The target is the C-terminal-type domain of an Actinomycetes protein that resembles Activator of Hsp90 ATPase homologue 1/2. Its site spans helices, strands and loops, mixing aromatic side chains with many acidic ones.

Target sequence: MTTTPSGFFQRRAEGPAVSFQRTFRAPAADVWDAITESDRLARWIGYWTGDPADGHVQFTMNAEGDENMTPARYDIRRCEPPTVLQVHTTDDFGTWDLIAELTEVEGVTTLTLSQIIDDVATIENTGPGWEYYLDRLVAAATGADPELIDFDDYYPAQQAYYLGIQQEVVDAG

The starting design, a helical minibinder of 73 residues: RKRRYSMFKLHYVQSRALSKLENVNVTEEEMEEVYEVFEELEEAVENGSSGKYFMSLVRKLAKLVKRIIEEHQ

The two are predicted to dock like this:
């Protein structure tokens, strides 16, 4: 089936961002567990080890087969259960500054995931990437199989949409 | 076949590398070095290579890009 991108540019106090939303017929606490508990997070993107009380964790992104990706240190900048999580990491090519926000109204929780943009050229790739992973989250949360979601349905199919978002960010700067 | 995470990561690192070199007067020889590493990364994905091997190529690419930038400063 075709996938429909919905990420959008958002000006935030932290900087320009590309934001993504998904809704869940569940309490915010349940969605919070799906994005913060290591065994729940592992159903859709990866797992962490260590002690969050130290202000950081080691995050390992899932890989198919016998090995996972190399662990990376993620700093926990904000953690206000069950509504706000902000994490930060640096890889060899730049930074990832991610803010997850949950709002619950009448039994429906909206997750807003925002990536603060440090390099507009990555939006065309990271946009489809987050659409993919967030659809895996929704599948895991609703009893569907996240493994049936195929990245090839997102990229390059959604590239043109995210080049448009990239232009919005450029035009705003 | 490890296309799920490798395809996302592959496209990310290639895009990031090109972005970092956007305003550098990269020589033809330097760009050939970059594209050789791109090919290694693509081959690793195609062959289902380990995540550890793939990440070693990512680090190789990062070092190459850093060297190129420093040589033009």
């Amino acid at each position: 089936m075709t996938t429909t991108p919905s990420g959008f540019f958002q000006r935030r106090a932290e900087g320009p961002a590309v934001s993504f939303q998904r809704t869940f017929r569940a309490p915010a606490a349940d969605v919070w567990d799906a994005i913060t508990e290591s065994d729940r997070l592992a159903r859709w993107i990866g797992y962490w080890t260590g002690d969050p009380a130290d202000g950081h964790v080691q995050f390992t992104m899932n890989a198919e087969g016998d090995e996972n990706m190399t662990p990376a240190r993620y700093d926990i900048r904000r953690c206000e259960p069950p509504t706000v999580l902000q994490v930060h990491t640096t890889d060899d090519f730049g930074t990832w500054d991610l803010i997850a926000e949950l709002t619950e109204v009448e039994g429906v929780t909206t997750l807003t995931l925002s990536q603060i943009i440090d390099d507009v050229a990555t939006i065309e790739n990271t946009g489809p990437g987050w659409e993919y992973y967030l659809d895996r989250l929704v599948a895991a949360a609703t009893g569907a199989d996240p493994e049936l979601i195929d990245f090839d349905d997102y990229y390059p199919a959604q590239q043109a949409y995210y080049l448009g978002i990239q232009q919005e960010v450029v035009d705003a700067g | 076949r490890k296309r799920r995470y490798s395809m996302f990561k592959l496209h990310y690192v290639q895009s990031r590398a090109l972005s970092k070199l956007e305003n550098v007067n990269v020589t033809e020889e330097e760009m050939e070095e970059v594209y050789e590493v791109f090919e290694e990364l693509e081959e690793a994905v195609e062959n289902g290579s380990s995540g550890k091997y793939f990440m070693s190529l990512v680090r190789k690419l990062a070092k190459l890009v850093k060297r190129i930038i420093e040589e033009h400063q």

The binder's first helix runs from target Y132 and F151, past W96, to F93 and D119, while its third helix meets target M69, D92 and F93. Every structure and every effect on binding described here comes from calculation, with no experiment behind it. Each design is made from the best so far, called the incumbent.

Q: What does F54Y do, adding a hydroxyl to a ring in the binder's third helix?

A: Predicted binding is about the same. F54 only grazes target M69, and tyrosine finds no lasting partner. Binder Y5 and Y12 lose their packing against target M69 and T126, respectively, at little apparent cost. The starting design remains the incumbent.

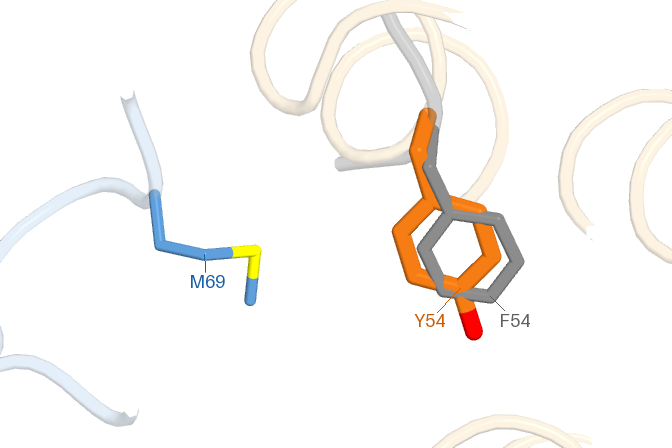
F54Y beside target M69, with the old side chain gray, the new one orange and target residues blue. The close-ups each come from a single predicted structure, whose polar contacts are dashed; only those that persist from model to model count as bonds in the text.

Q: What about V13L in the first helix together with K52E in the third?

A: The calculation has no real preference. Leucine rests against target F93 as valine does, and E52 merely brushes target T70. Binder R16 loses its hydrogen bond to the backbone of F93. Neither swap is kept.

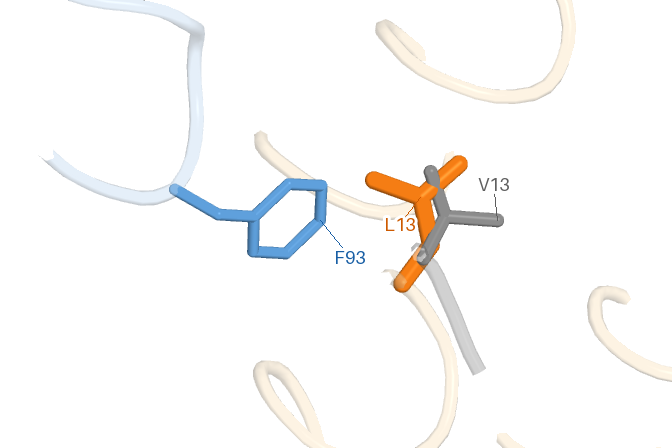
V13L with target F93.

Q: Does R1N, at the binder's N terminus, matter?

A: Predicted binding hardly moves. Neither side chain engages the target steadily from this loop position, and R1 stays.

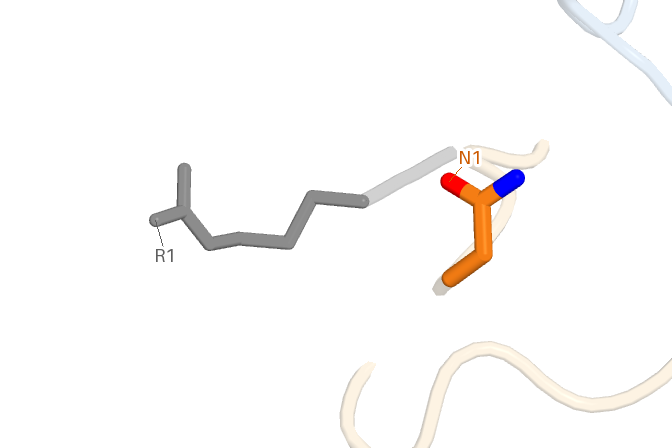
R1N, with the old binder laid onto the new pose and no target residue near enough to draw.

Q: How does K9R fare, trading one positive side chain for another in the first helix?

A: It comes out level in the model. Lysine skims target D91 and arginine skims target M61, so neither has a firm partner. The incumbent stands.

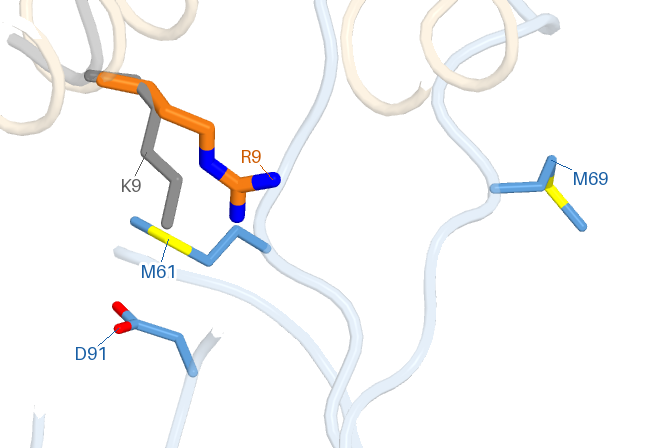
K9R with target M61, M69 and D91.

Q: Suppose Y5I replaces a ring early in the first helix with a branched chain?

A: The design is predicted to bind about as well. Tyrosine's packing against target M69 gives way to a glancing contact with target E64, suggesting that this packing contributes little here. Y5 is retained.

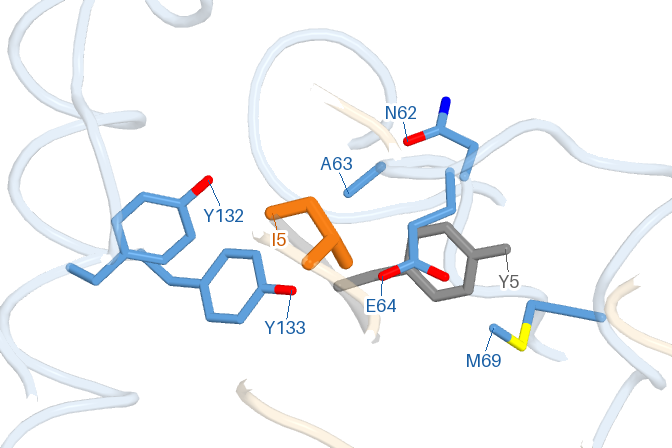
Y5I among target N62, A63, E64, M69, Y132 and Y133.

Q: What follows from A17E, further along that helix?

A: Predicted binding is far weaker, and the swap is dropped. A17 lies just within reach of target F93; with glutamate, the model cannot place the binder reliably. A larger, charged group may be unwelcome beside an aromatic ring in an acidic loop, but there are no trustworthy new contacts to confirm that.

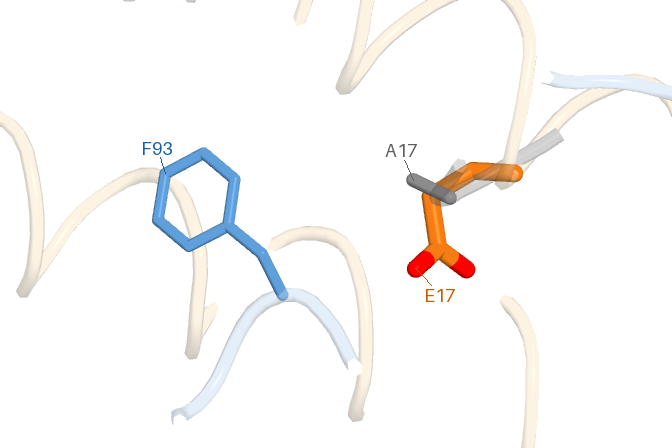
A17E next to target F93.

Q: Can methionine stand in for tyrosine in the middle of the first helix, as Y12M?

A: This design is predicted to bind worse. Binder Y12 packs against target D91, W96 and T126, hydrogen bonds to D91, and makes a backbone hydrogen bond with N125. With methionine, the binding arrangement becomes uncertain. A flexible, nonpolar chain presumably cannot replace a flat ring tipped with a hydroxyl, and Y12 stays.

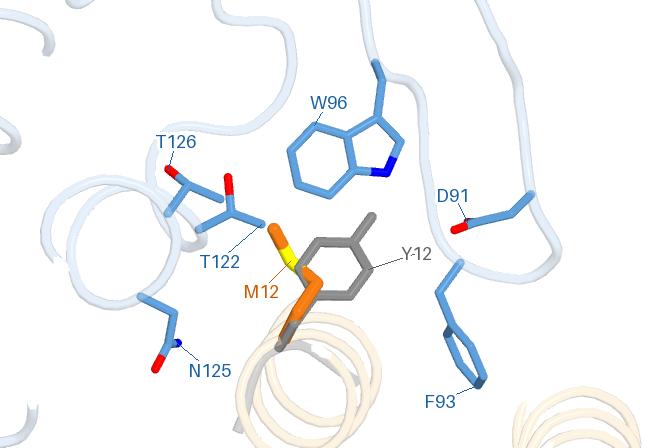
Y12M with target D91, F93, W96, T122, N125 and T126.

Q: What if the third helix takes both K52M and A62I?

A: The pair is disfavored by the calculation and discarded. K52 has no regular partner, whereas A62 sits against target D92 and F93. The new design settles into no dependable pose. Isoleucine might crowd a space that suits a methyl group, though the two effects cannot be separated.

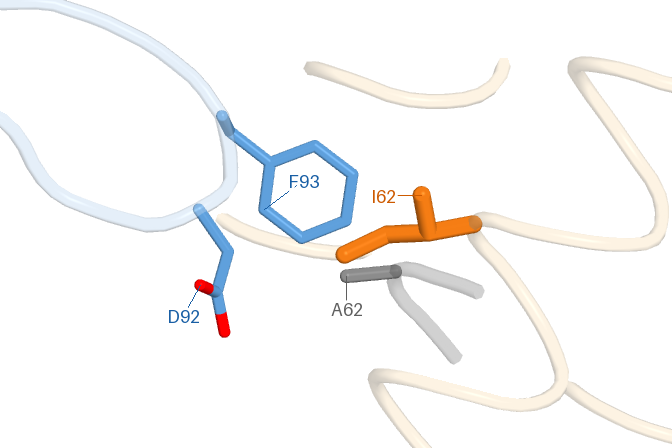
A62I facing target D92 and F93.

Q: How about R4N, at the start of the first helix?

A: Predicted binding is stronger, and this design becomes the incumbent. Arginine packs against target E64 and Y132, hydrogen bonds to Y132 and forms a salt bridge with E147, but it also lies near the positive target R136. Asparagine keeps both interactions with Y132, packs against target F151 and hydrogen bonds to its backbone. A closer polar fit and relief from repulsion plausibly outweigh the lost salt bridge.

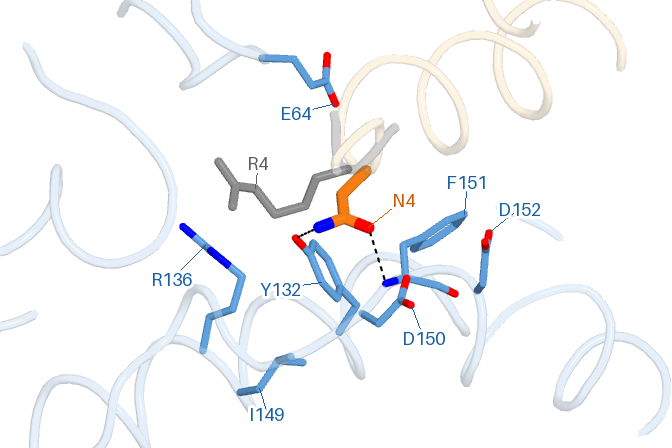
R4N with target E64, Y132, R136 and I149 through D152.

Q: With N4 in place, what does Y12H do?

A: The design is far less likely to bind, by the model, and is set aside. In the incumbent, binder Y12 hydrogen bonds to target D91 and W96 and packs against both, as well as T126. Histidine leaves the complex poorly defined. Although aromatic and polar, it is probably too short to span the same partners.

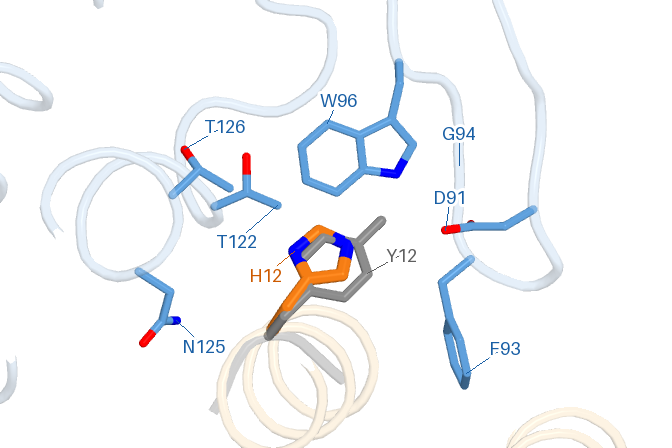
Y12H amid target D91, F93, W96, N125 and T126.

Q: What comes of the neighboring swaps M7K and F8H in the first helix?

A: Together they weaken predicted binding, so the incumbent holds. K7 keeps methionine's packing against target F151 and adds a salt bridge to target D152. H8 meets target G129 and F151, just as phenylalanine does. These contacts do not explain the decline, and this design alone cannot assign it to either swap.

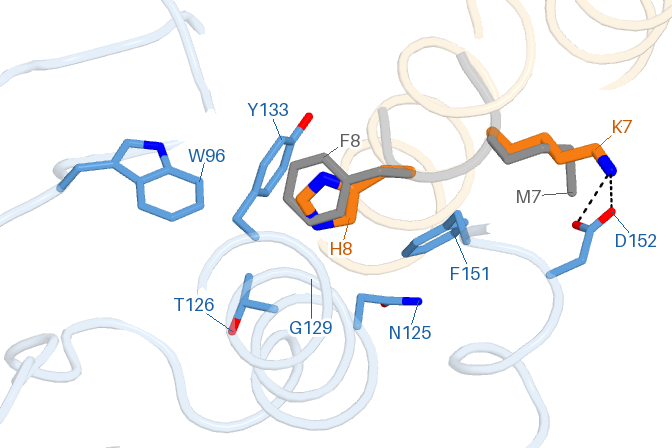
M7K and F8H with target residues including G129, Y133, F151 and D152.

Q: And if Y12H is paired with K20F, later in the same helix?

A: The calculation strongly disfavors the combination, and neither swap is carried forward. Binder K20 leans on target F93, where phenylalanine could in principle stack, but no credible pose emerges. Y12H alone produces a large loss, and K20F evidently does not rescue it.

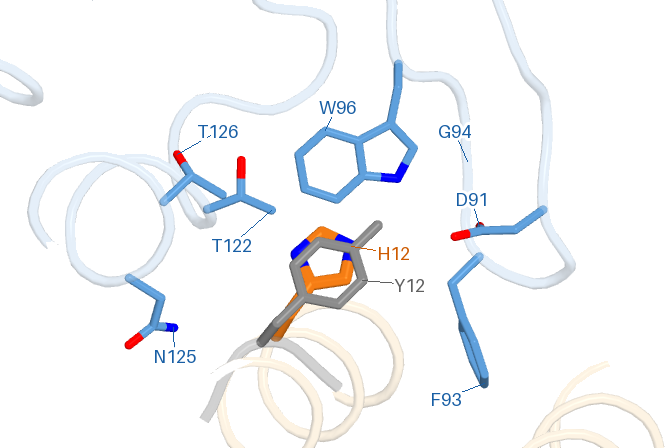
Y12H in the paired design, with target D91, F93, W96, N125 and T126.

Q: What does M7K do on its own?

A: It is predicted to bind more tightly, and K7 joins N4 in the incumbent. Lysine packs against target F151 and D152 and forms a salt bridge with D152, although binder Y5 slips off target A63. Lysine's hydrocarbon stem seems to do methionine's job while its tip adds a complementary charge.

This also points to F8H as the cause of the earlier pair's decline. The patch at target G129 and F151 probably prefers a nonpolar ring.

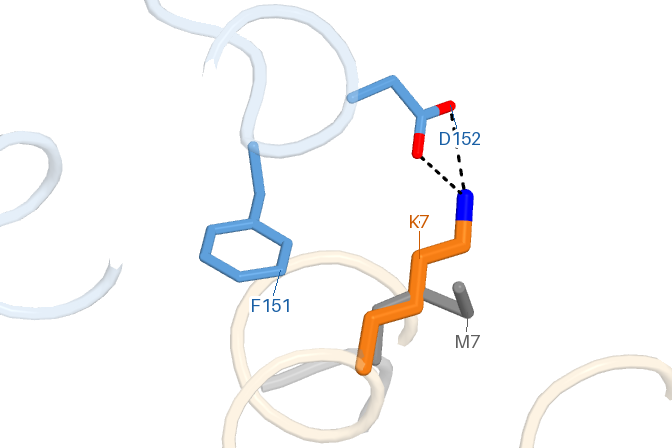
M7K beside target F151 and D152.

Q: What happens when R16E reverses a charge in the first helix?

A: Predicted binding is weaker, so R16 remains. Arginine forms salt bridges with target D118 and D119. Glutamate still packs against target F93 and T122, but it loses both bridges and puts a negative charge near D119. That mismatch likely outweighs the new contact between binder Y12 and target F93.

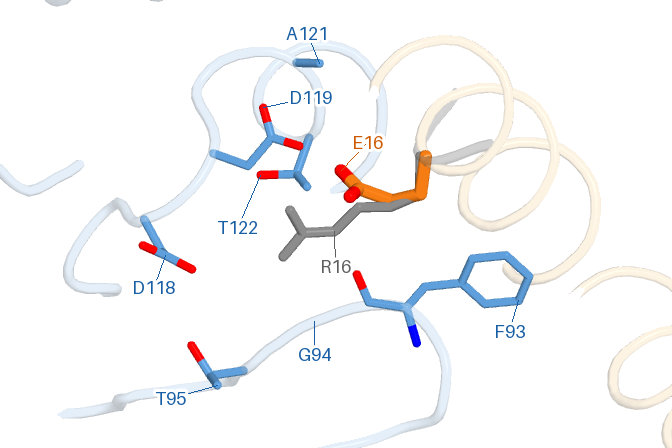
R16E with target F93, T95, D118, D119 and T122.

Q: How do G51V and R59K, both in the third helix, turn out?

A: The design is predicted to bind far better, and both swaps enter the incumbent. Glycine scarcely reaches target E67 and M69, whereas valine nestles against target A63, E64 and M69. At position 59, arginine's faint contact with target D92 disappears. Binder Y5 regains target A63, and binder S6 makes side-chain and backbone hydrogen bonds with target E64, replacing backbone bonds from binder R3 and N4.

Valine filling space against this loop is an appealing explanation, and it may also stiffen the helix. Neither swap is tested alone, however, so the credit belongs to the pair.

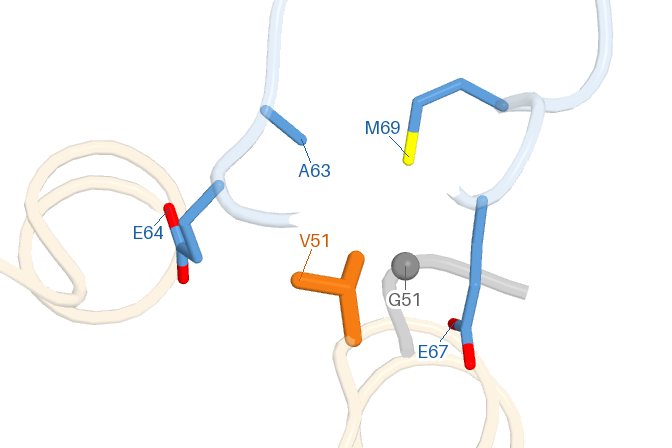
G51V with target A63, E64, E67 and M69.

Q: Does removing a charge from the first helix with K20M change things?

A: Predicted binding is essentially unchanged, and K20 stays. Both side chains lie against target F93, suggesting that this contact needs no charge. Binder R16 trades its salt bridge with target D118 for packing against D119 and a hydrogen bond to the F93 backbone, while binder Y12 also gains contact with F93.

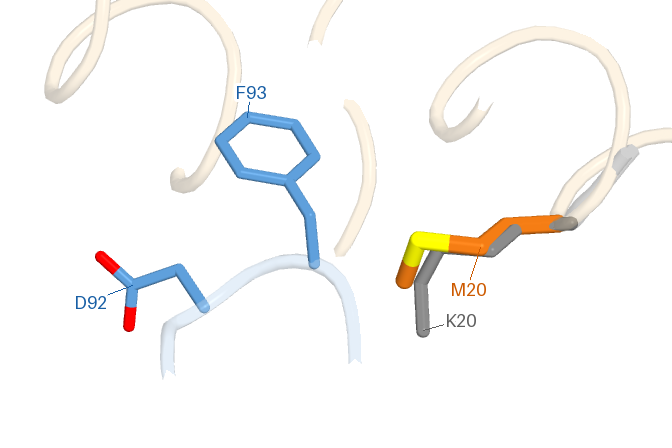
K20M near target D92 and F93.

Q: What is the effect of N4K, back at the start of the first helix?

A: The design is predicted to bind much more weakly, and N4 is kept. In the incumbent, asparagine hydrogen bonds to target Y132 and the backbones of I149 and F151. Lysine gives these up for packing against target E64 and a bond to the E147 backbone. Despite a few new contacts elsewhere, binder S6 loses a hydrogen bond to E64, V51 loses its packing there, and R16 loses its bridge to target D118. With both arginine and lysine trailing asparagine, this spot appears to suit a short, neutral amide.

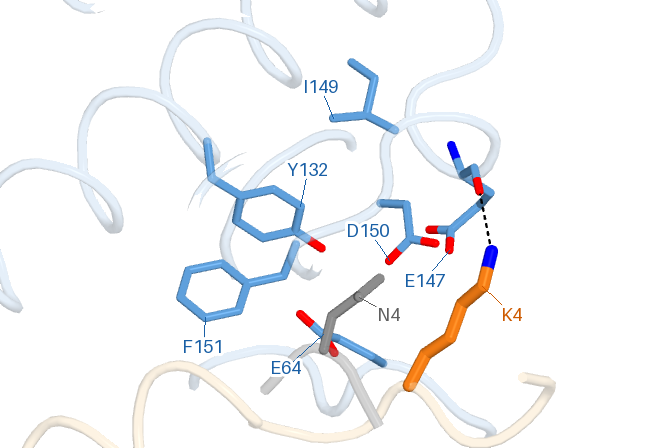
N4K with target E64, Y132, E147, I149, D150 and F151.

Q: What about V58T, which makes a third-helix side chain more polar while keeping its shape?

A: The model rates it about equal. Threonine has only a light touch on target F93, where valine packs, while binder Y12 picks up contact with that ring and may compensate. V58 is retained.

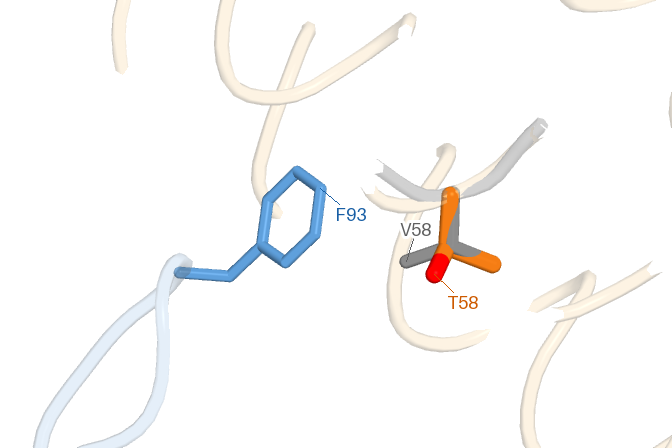
V58T beside target F93.

The best design overall carries R4N, M7K, G51V and R59K. It has a confidently modelled interface and is predicted to bind far better than the start.

Its sequence: RKRNYSKFKLHYVQSRALSKLENVNVTEEEMEEVYEVFEELEEAVENGSSVKYFMSLVKKLAKLVKRIIEEHQ

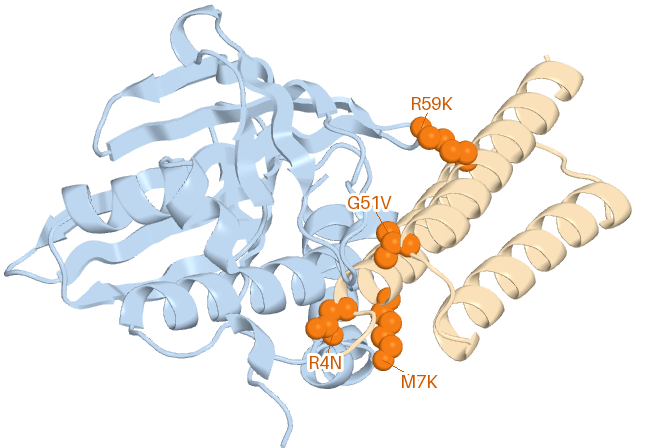
The whole final complex, with the target pale blue, the binder pale orange and the side chains that differ from the start as orange spheres.

The predictions favor a binder whose first helix carries most of the interface. They favor a short amide at position 4 for target Y132 and the nearby backbone, lysine at 7 for target F151 and D152, and a nonpolar ring at 8 for target G129 and F151. Tyrosine at 12 suits target D91 and W96, and arginine at 16 complements target D118 and D119. On the third helix, valine at 51, against target A63, E64 and M69, is favored in company with lysine at 59.

Binder positions 1, 5, 9, 13, 54 and 58 tolerate the swaps tried, as 20 tolerates methionine. The calculations argue against long, positive side chains at 4, histidine at 8, methionine or histidine at 12, and glutamate at 16 or 17. Alanine remains the safer choice beside target F93, at binder position 17 and, less certainly, at 62.